The target was a bacterial GIY-YIG domain-containing protein.

Target sequence: MWYVYVLISEMDGRRYIGCSGDLQRRMREHEDGMVASTRARRPLKLIHTEQFGSRIDAMKREKFFKTGKGREFLKLSGF

Starting nanobody (VHH), numbered sequentially along the chain: QVQLVESGGGLVQAGGSLRLSCAASGFTVSKYLMYWYRQAPGKEREWVAAIAQREDPTEYADSVKGRFTISRDNAKNTVYLQMNSLKPEDTAVYYCYVFLGRPYWGQGTQVTVSA

A model of the two together, with the target as the first chain:
């Protein structure tokens, strides 16, 4: 099972989007400062997830959320 | 307490149509991003359709674009999935989904499309 997830940084109020095959471990890695791109933005809050049966589909969805259309969809979803 | 209850599934011939309903309680559907997922036998759950809270923009998986339509009725606190031009590969249990600090799933409704 693969996940696309959305975090909100309590430091800067901005979202971070990622994907993982092990959501619980990945959340711990973010919390522990093991992810360079979010280390300085802690604390982070998990505010949304989507599930996927494949890594490729999760990566495609993550990429979509990083486009202008994808960002607009997230904004209109309250993220 | 949050509940999602799906209904409207059944047996239908290929090319036919069904409308699924997801009755929600414990939260207001118009305030959240709502989803339909499906799970075919022996497969993982897969995302099918989503509807955002503001201005009701929608997103669809490529496999259902042009055939399925997600909508909601805020007065009934209910989300719908209109499924047209059904194919045998659409056979699955269909689930309603929302994230409210954690994932919430309905019990699912079975859709079976015969050749």
């Amino acid at each position: 099972m693969w996940y696309v997830y959305v975090l909100i940084s309590e430091m800067d109020g901005r979202r971070y989007i990622g994907c993982s095959g092990d959501l619980q471990r990945r959340m711990r890695e973010h919390e522990d400062g093991m992810v360079a791109s979010t280390r300085a933005r802690r604390p982070l809050k998990l505010i949304h997830t989507e599930q996927f049966g494949s890594r490729i589909d999760a990566m495609k969805r993550e990429k979509f959320f990083k486009t202008g259309k994808g960002r607009e969809f997230l904004k209109l979803s309250g993220f | 307490q949050v509940q999602l209850v799906e209904s409207g599934g059944g047996l239908v011939q290929a090319g036919g149509s069904l409308r699924l309903s997801c009755a929600a309680s414990g939260f207001t559907v118009s305030k959240y991003l709502m989803y339909w997922y499906r799970q075919a036998p022996g497969k993982e759950r897969e995302w099918v359709a989503a509807i955002a809270q503001r201005e009701d923009p929608t997103e669809y998986a490529d496999s259902v674009k042009g055939r399925f339509t997600i909508s909601r009725d805020n007065a009934k606190n209910t989300v719908y999935l209109q499924m047209n031009s059904l194919k045998p590969e659409d056979t699955a249990v269909y689930y309603c989904y929302v994230f409210l600090g954690r994932p919430y799933w309905g019990q699912g409704t079975q859709v079976t499309v015969s050749a």

Every structure and binding outcome described here was computed, and none was measured in an experiment.

## Candidate 1: P103N

Engineered into the starting nanobody, which served as the first baseline, P103N loosened predicted binding. The CDR3 proline had made no steady contact with the target, yet with asparagine the binder could not be placed with confidence. The contacts did not explain the loss, though proline may have helped shape the loop.

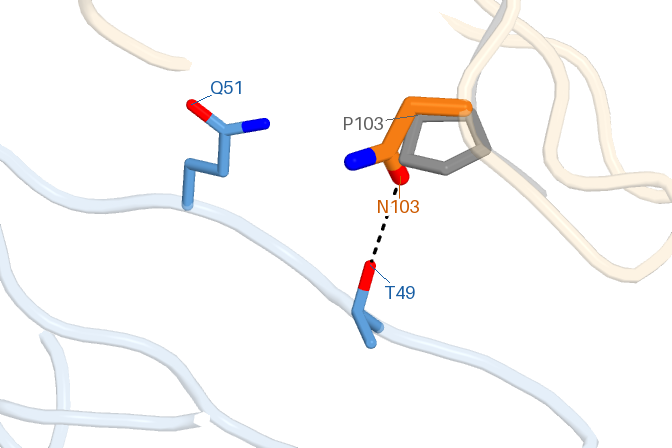
P103N near target T49 and Q51, with the old side chain in gray, the new one in orange and target residues in blue. Dashes in these pictures mark polar contacts in a single prediction; the discussion ignores those that don't recur across predictions.

## Candidate 2: L33G

With L33G, the binder was predicted to underperform the baseline. This CDR1 leucine had rested against target H48, F73 and S77, and the glycine variant had no reliable pose. Removing the side chain probably left a gap over this partly hydrophobic patch.

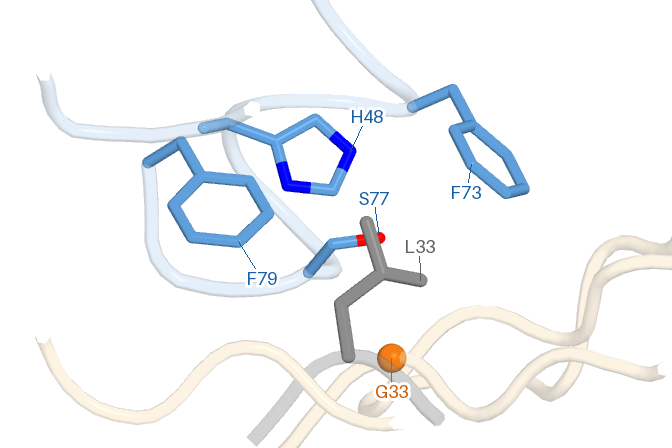
L33G beside target H48, F73, S77 and F79.

## Candidate 3: L33I and E59Y

After L33I and E59Y, the modelled binder held the target far more loosely than the baseline did. Isoleucine moved the side-chain branch closer to the backbone at the position facing target H48, F73 and S77. In CDR2, tyrosine replaced a glutamate that had formed a salt bridge with target R61 and lain against F64 and F73. No dependable pose emerged, and the loss could not be assigned to either mutation alone.

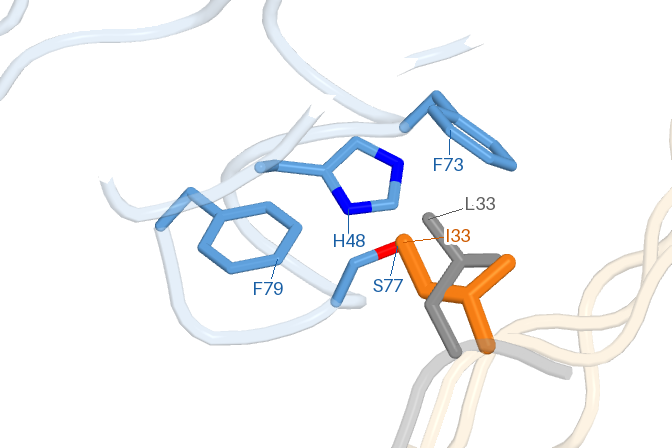
L33I with target H48, F73, S77 and F79.

## Candidate 4: Q53I and P103Q

Introduced together, Q53I and P103Q roughly preserved predicted binding, and neither was carried forward. Like the glutamine before it, CDR2 I53 touched target S77 and made a backbone-to-backbone hydrogen bond with target L76, a bond that needs no particular side chain. Binder Q103 only grazed target Y3, T49 and Q51, where proline had made no steady contact. At least in this pairing, the proline was replaceable.

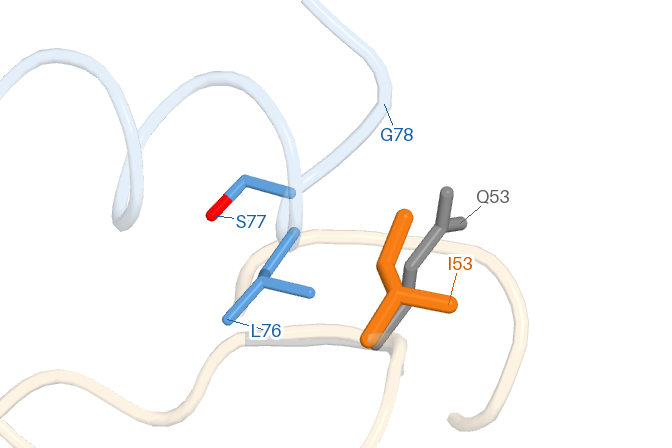
Q53I next to target L76, S77 and G78.

## Candidate 5: L33W

The L33W candidate fell far short of the baseline in the predictions. Leucine's fit against target H48, F73 and S77 gave way to an uncertain placement of the binder. Tryptophan is also hydrophobic, but its rigid double ring was probably too large for the space.

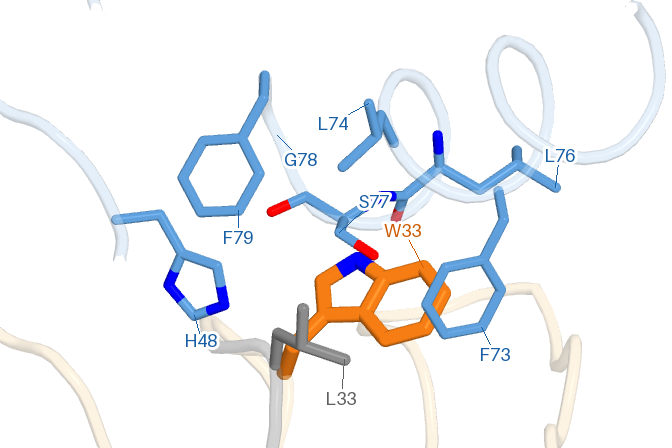
L33W laid onto the baseline's pose, among target H48, F73, L74, L76, S77, G78 and F79.

## Candidate 6: L33M

After L33M, the binder was expected to grip the target more loosely than the baseline. Methionine is close to leucine in size and hydrophobicity, but it yielded no trustworthy pose. This suggested that the patch at target H48, F73 and S77 favored leucine's branched shape over a longer, more flexible chain.

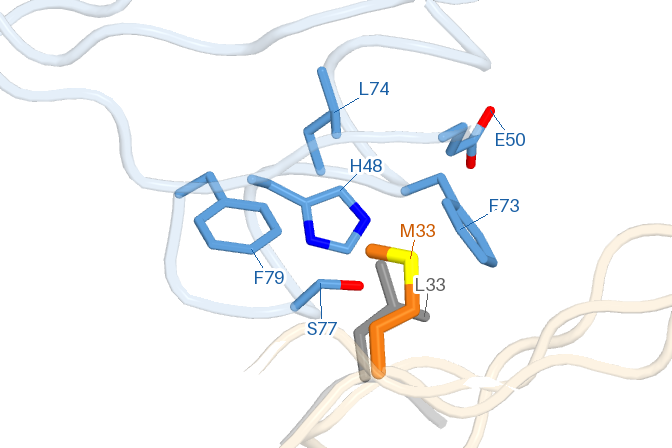
L33M amid target H48, E50, F73, L74, S77 and F79.

## Candidate 7: F99L

Built into the baseline, F99L greatly weakened predicted binding. The CDR3 phenylalanine had lain along a target strand, across L46, I47, H48 and T49, and with leucine the binder's position became unclear. A smaller, branched side chain probably could not cover that stretch as a flat ring did.

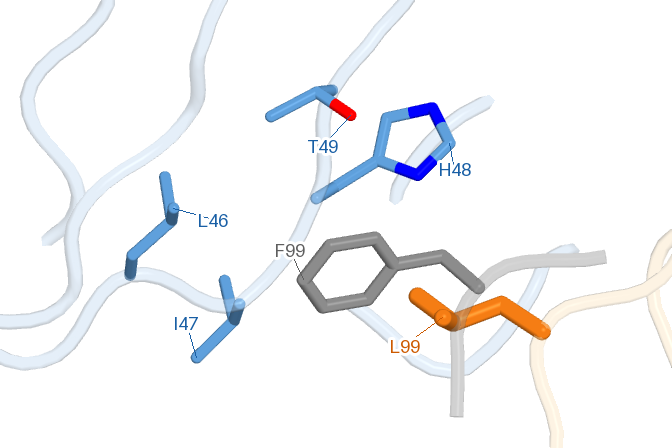
F99L by target L46, I47, H48 and T49.

## Candidate 8: A50W

With A50W, the binder was computed to underperform the baseline by a wide margin. The CDR2 alanine had only brushed target F73, and the tryptophan variant gave no convincing complex. The light contact apparently did not mean there was room for a bulky ring.

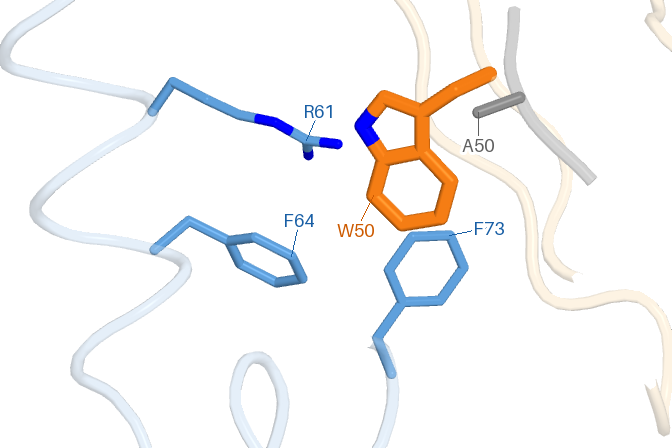
A50W near target R61, F64 and F73.

## Candidate 9: Y35F

After Y35F, the binder's predicted hold was looser than the baseline's. The CDR1 tyrosine had pressed against target H48 and E50 and hydrogen-bonded to both, whereas the phenylalanine variant could not be positioned reliably. A plausible reading was that the ring kept its bulk beside these polar residues while losing the hydroxyl that compensated for it.

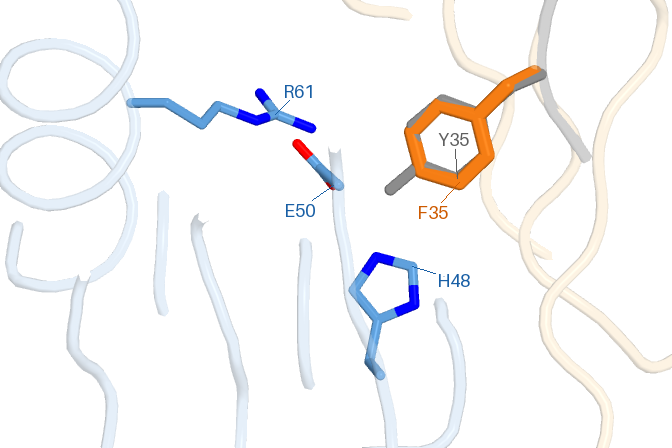
Y35F alongside target H48, E50 and R61.

## Candidate 10: L33Y

Placed in the baseline, L33Y sharply loosened modelled binding. No credible pose replaced the one in which leucine met target H48, F73 and S77. As with tryptophan, crowding was a likely cause, and the losses with smaller and similar-sized residues pointed to a requirement for shape as well as volume.

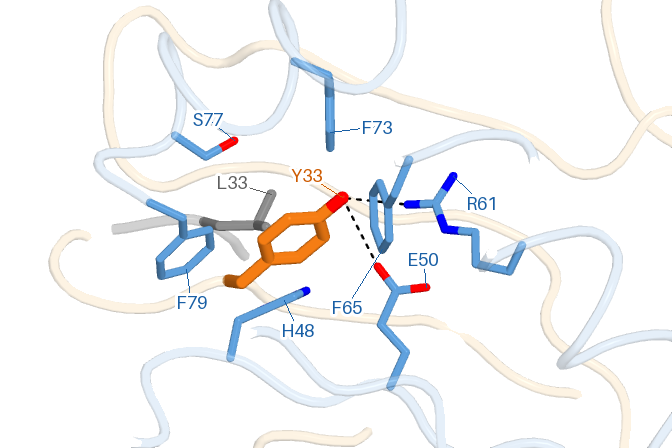
L33Y among target H48, E50, R61, F65, F73, S77 and F79.

## Candidate 11: R54K

The R54K candidate was predicted to perform like the baseline and was not adopted. In CDR2, lysine retained arginine's packing and backbone-to-backbone hydrogen bond with target L76, but lost the hydrogen bond to the backbone of target K75. That bond therefore seemed to contribute little.

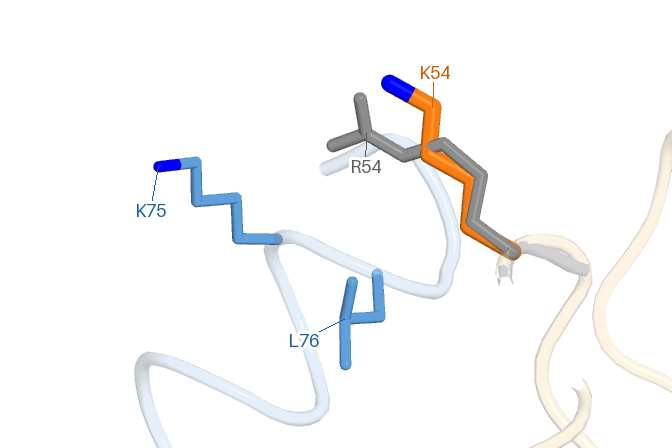
R54K beside target K75 and L76.

## Candidate 12: F99N

After F99N, the modelled binder held on more loosely than the baseline. Phenylalanine had covered target L46 through T49, and the small, polar asparagine left the pose unresolved. Together with F99L, this suggested that the strand needed a broad aromatic partner, although the contacts did not explain why leucine cost more.

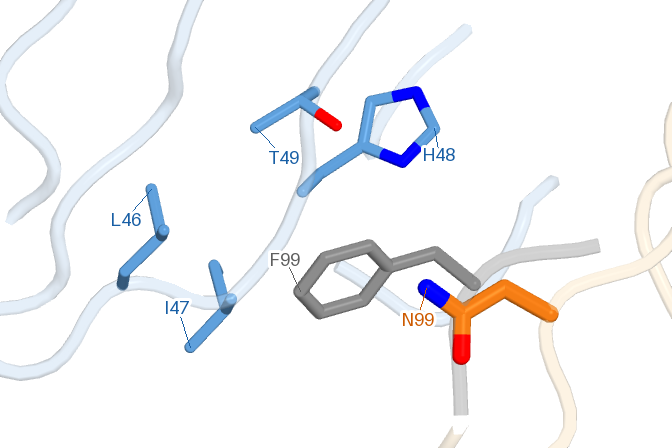
F99N with target L46, I47, H48 and T49.

## Candidate 13: Y35L

Engineered into the baseline, Y35L greatly tightened predicted binding, and this candidate became the new baseline. Leucine gave up tyrosine's hydrogen bonds to target H48 and E50 and its packing against H48, keeping only the packing against E50. Elsewhere, binder framework residue W47 gained packing and a hydrogen bond with target E50, and binder Q53 gained a hydrogen bond to the backbone of target G78.

The smaller side chain may have let target E50 settle against binder W47 and so find a new polar partner. That would also fit Y35F, which removed the hydroxyl without freeing the space taken by the ring.

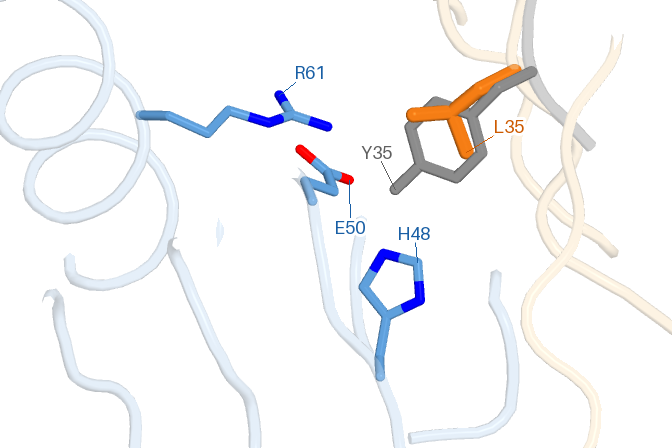
Y35L alongside target H48, E50 and R61.

## Candidate 14: Q53A

With Q53A added, the binder outperformed the Y35L baseline in the predictions, and the mutation was kept. Alanine lost glutamine's hydrogen bond to target G78 but retained the backbone bond with L76 and the packing against S77, and its backbone now also hydrogen-bonded to S77. Binder A50 came to rest on target F73 and binder E55 on target L76, while binder L33 lost touch with S77.

A short side chain probably let CDR2 sit closer to the target helix. Isoleucine had brought no evident gain here, though it was tested with another mutation on an earlier baseline.

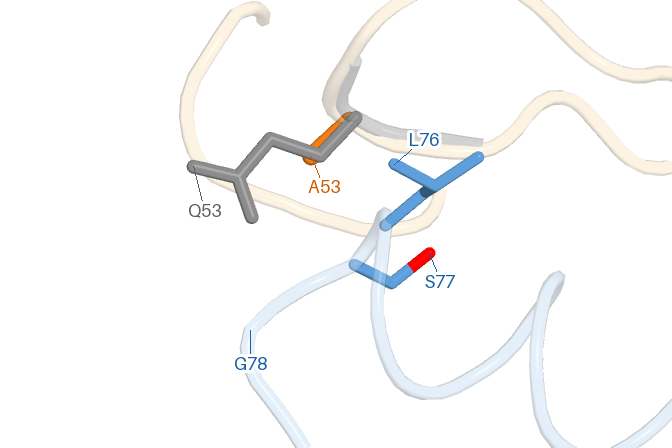
Q53A next to target L76, S77 and G78.

## Candidate 15: L35G

After L35G, the binder was predicted to hold the target more loosely than the baseline, so leucine stayed. Glycine lost leucine's packing against target E50 and made no lasting contact of its own. Binder W47 also lost its hydrogen bond and packing with E50, although binder L33 regained contact with target S77. Making room was apparently not enough, and some bulk at position 35 seemed necessary to support the arrangement around E50.

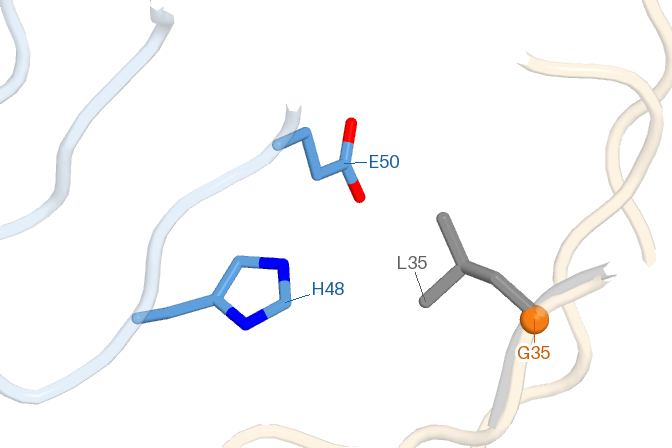
L35G near target H48 and E50.

## Candidate 16: Y32N and D56N

Introduced together, Y32N and D56N tightened predicted binding, and both entered the baseline. Neither CDR1 position 32 nor CDR2 position 56 made steady contact with the target before or after, and binder E59 lost a salt bridge that it had by then formed with target K69. The contacts did not explain the gain. Altered loop preferences or the removal of a negative charge may have mattered, but neither mutation was tested alone.

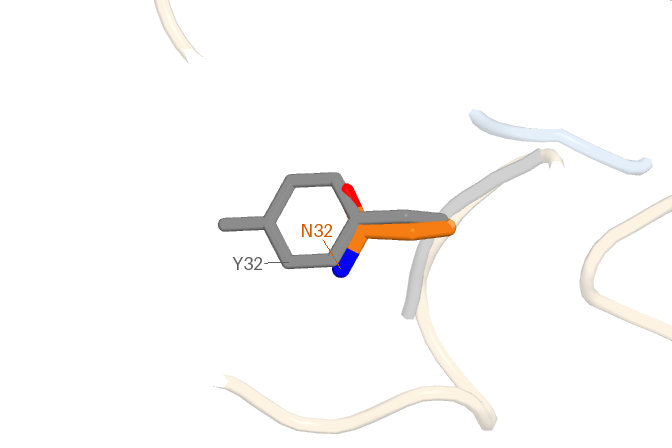
Y32N, with no target residue close enough to be drawn.

## Candidate 17: E55T

The E55T candidate was computed to underperform the baseline and was dropped. The CDR2 glutamate had leaned on target L76, whereas threonine made no consistent contact. Binder A53 and R54 also lost their backbone hydrogen bonds with L76, and R54 its bond to the backbone of target K75. The shorter, beta-branched threonine may have shifted the loop and pulled its neighbors out of alignment.

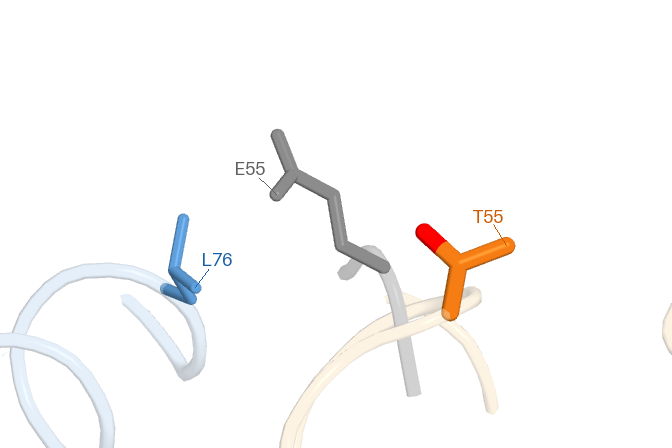
E55T beside target L76.

## The best design

Candidate 16 was the best overall, carrying Y32N, Y35L, Q53A and D56N. Its predicted binding was far better than the starting nanobody's, and its interface was modelled with confidence.

Final sequence: QVQLVESGGGLVQAGGSLRLSCAASGFTVSKNLMLWYRQAPGKEREWVAAIAARENPTEYADSVKGRFTISRDNAKNTVYLQMNSLKPEDTAVYYCYVFLGRPYWGQGTQVTVSA

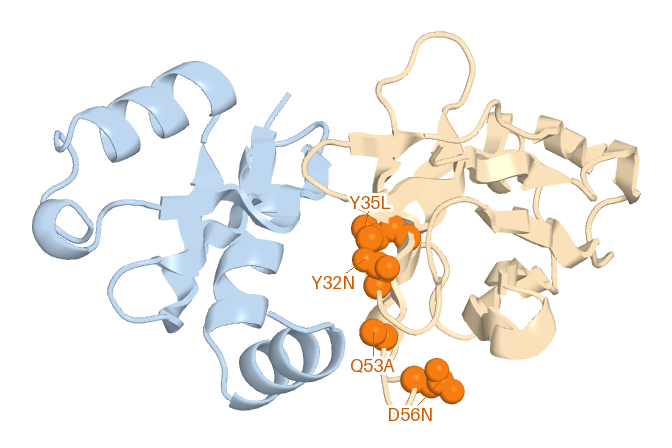
The whole final complex, with the target in pale blue, the binder in pale orange and the side chains that differ from the start as orange spheres.

## What the target wanted from a binder

Around target H48, E50 and F73, the predictions favored closely fitted leucines at binder positions 33 and 35. L33 ended up against target H48, F73 and F79, and every candidate that replaced it fared worse. L35 did better than tyrosine or glycine, apparently by letting binder W47 hydrogen-bond to target E50. In the final model, W47 also lay against target F52 and R61.

Along the target strand from L46 to Q51, the predictions favored aromatic F99 on the binder. Binder Y97 hydrogen-bonded to target T49, binder Y37 bonded to the backbone of target Q51, and binder W105 rested against Q51. Elsewhere, binder D62 formed a salt bridge with target K60. These supporting residues, like W47, were never varied, so their importance was inferred from contacts alone.

At the target helix bearing F73, L76 and S77, the predictions favored a CDR2 able to hydrogen-bond through its backbone. That meant a small alanine at binder position 53, arginine or lysine at 54, and glutamate over threonine at 55, with binder A52, P57 and E59 supplying further packing. The asparagines at binder positions 32 and 56 were favored as a pair, for reasons that remained unclear.

The predictions argued against large aromatics at binder positions 33 and 50, glycine at 33 or 35, phenylalanine at 35, asparagine at 103 and loss of the ring at 99. Overall, they favored snug packing and an intact CDR2 backbone contact over keeping every side-chain hydrogen bond.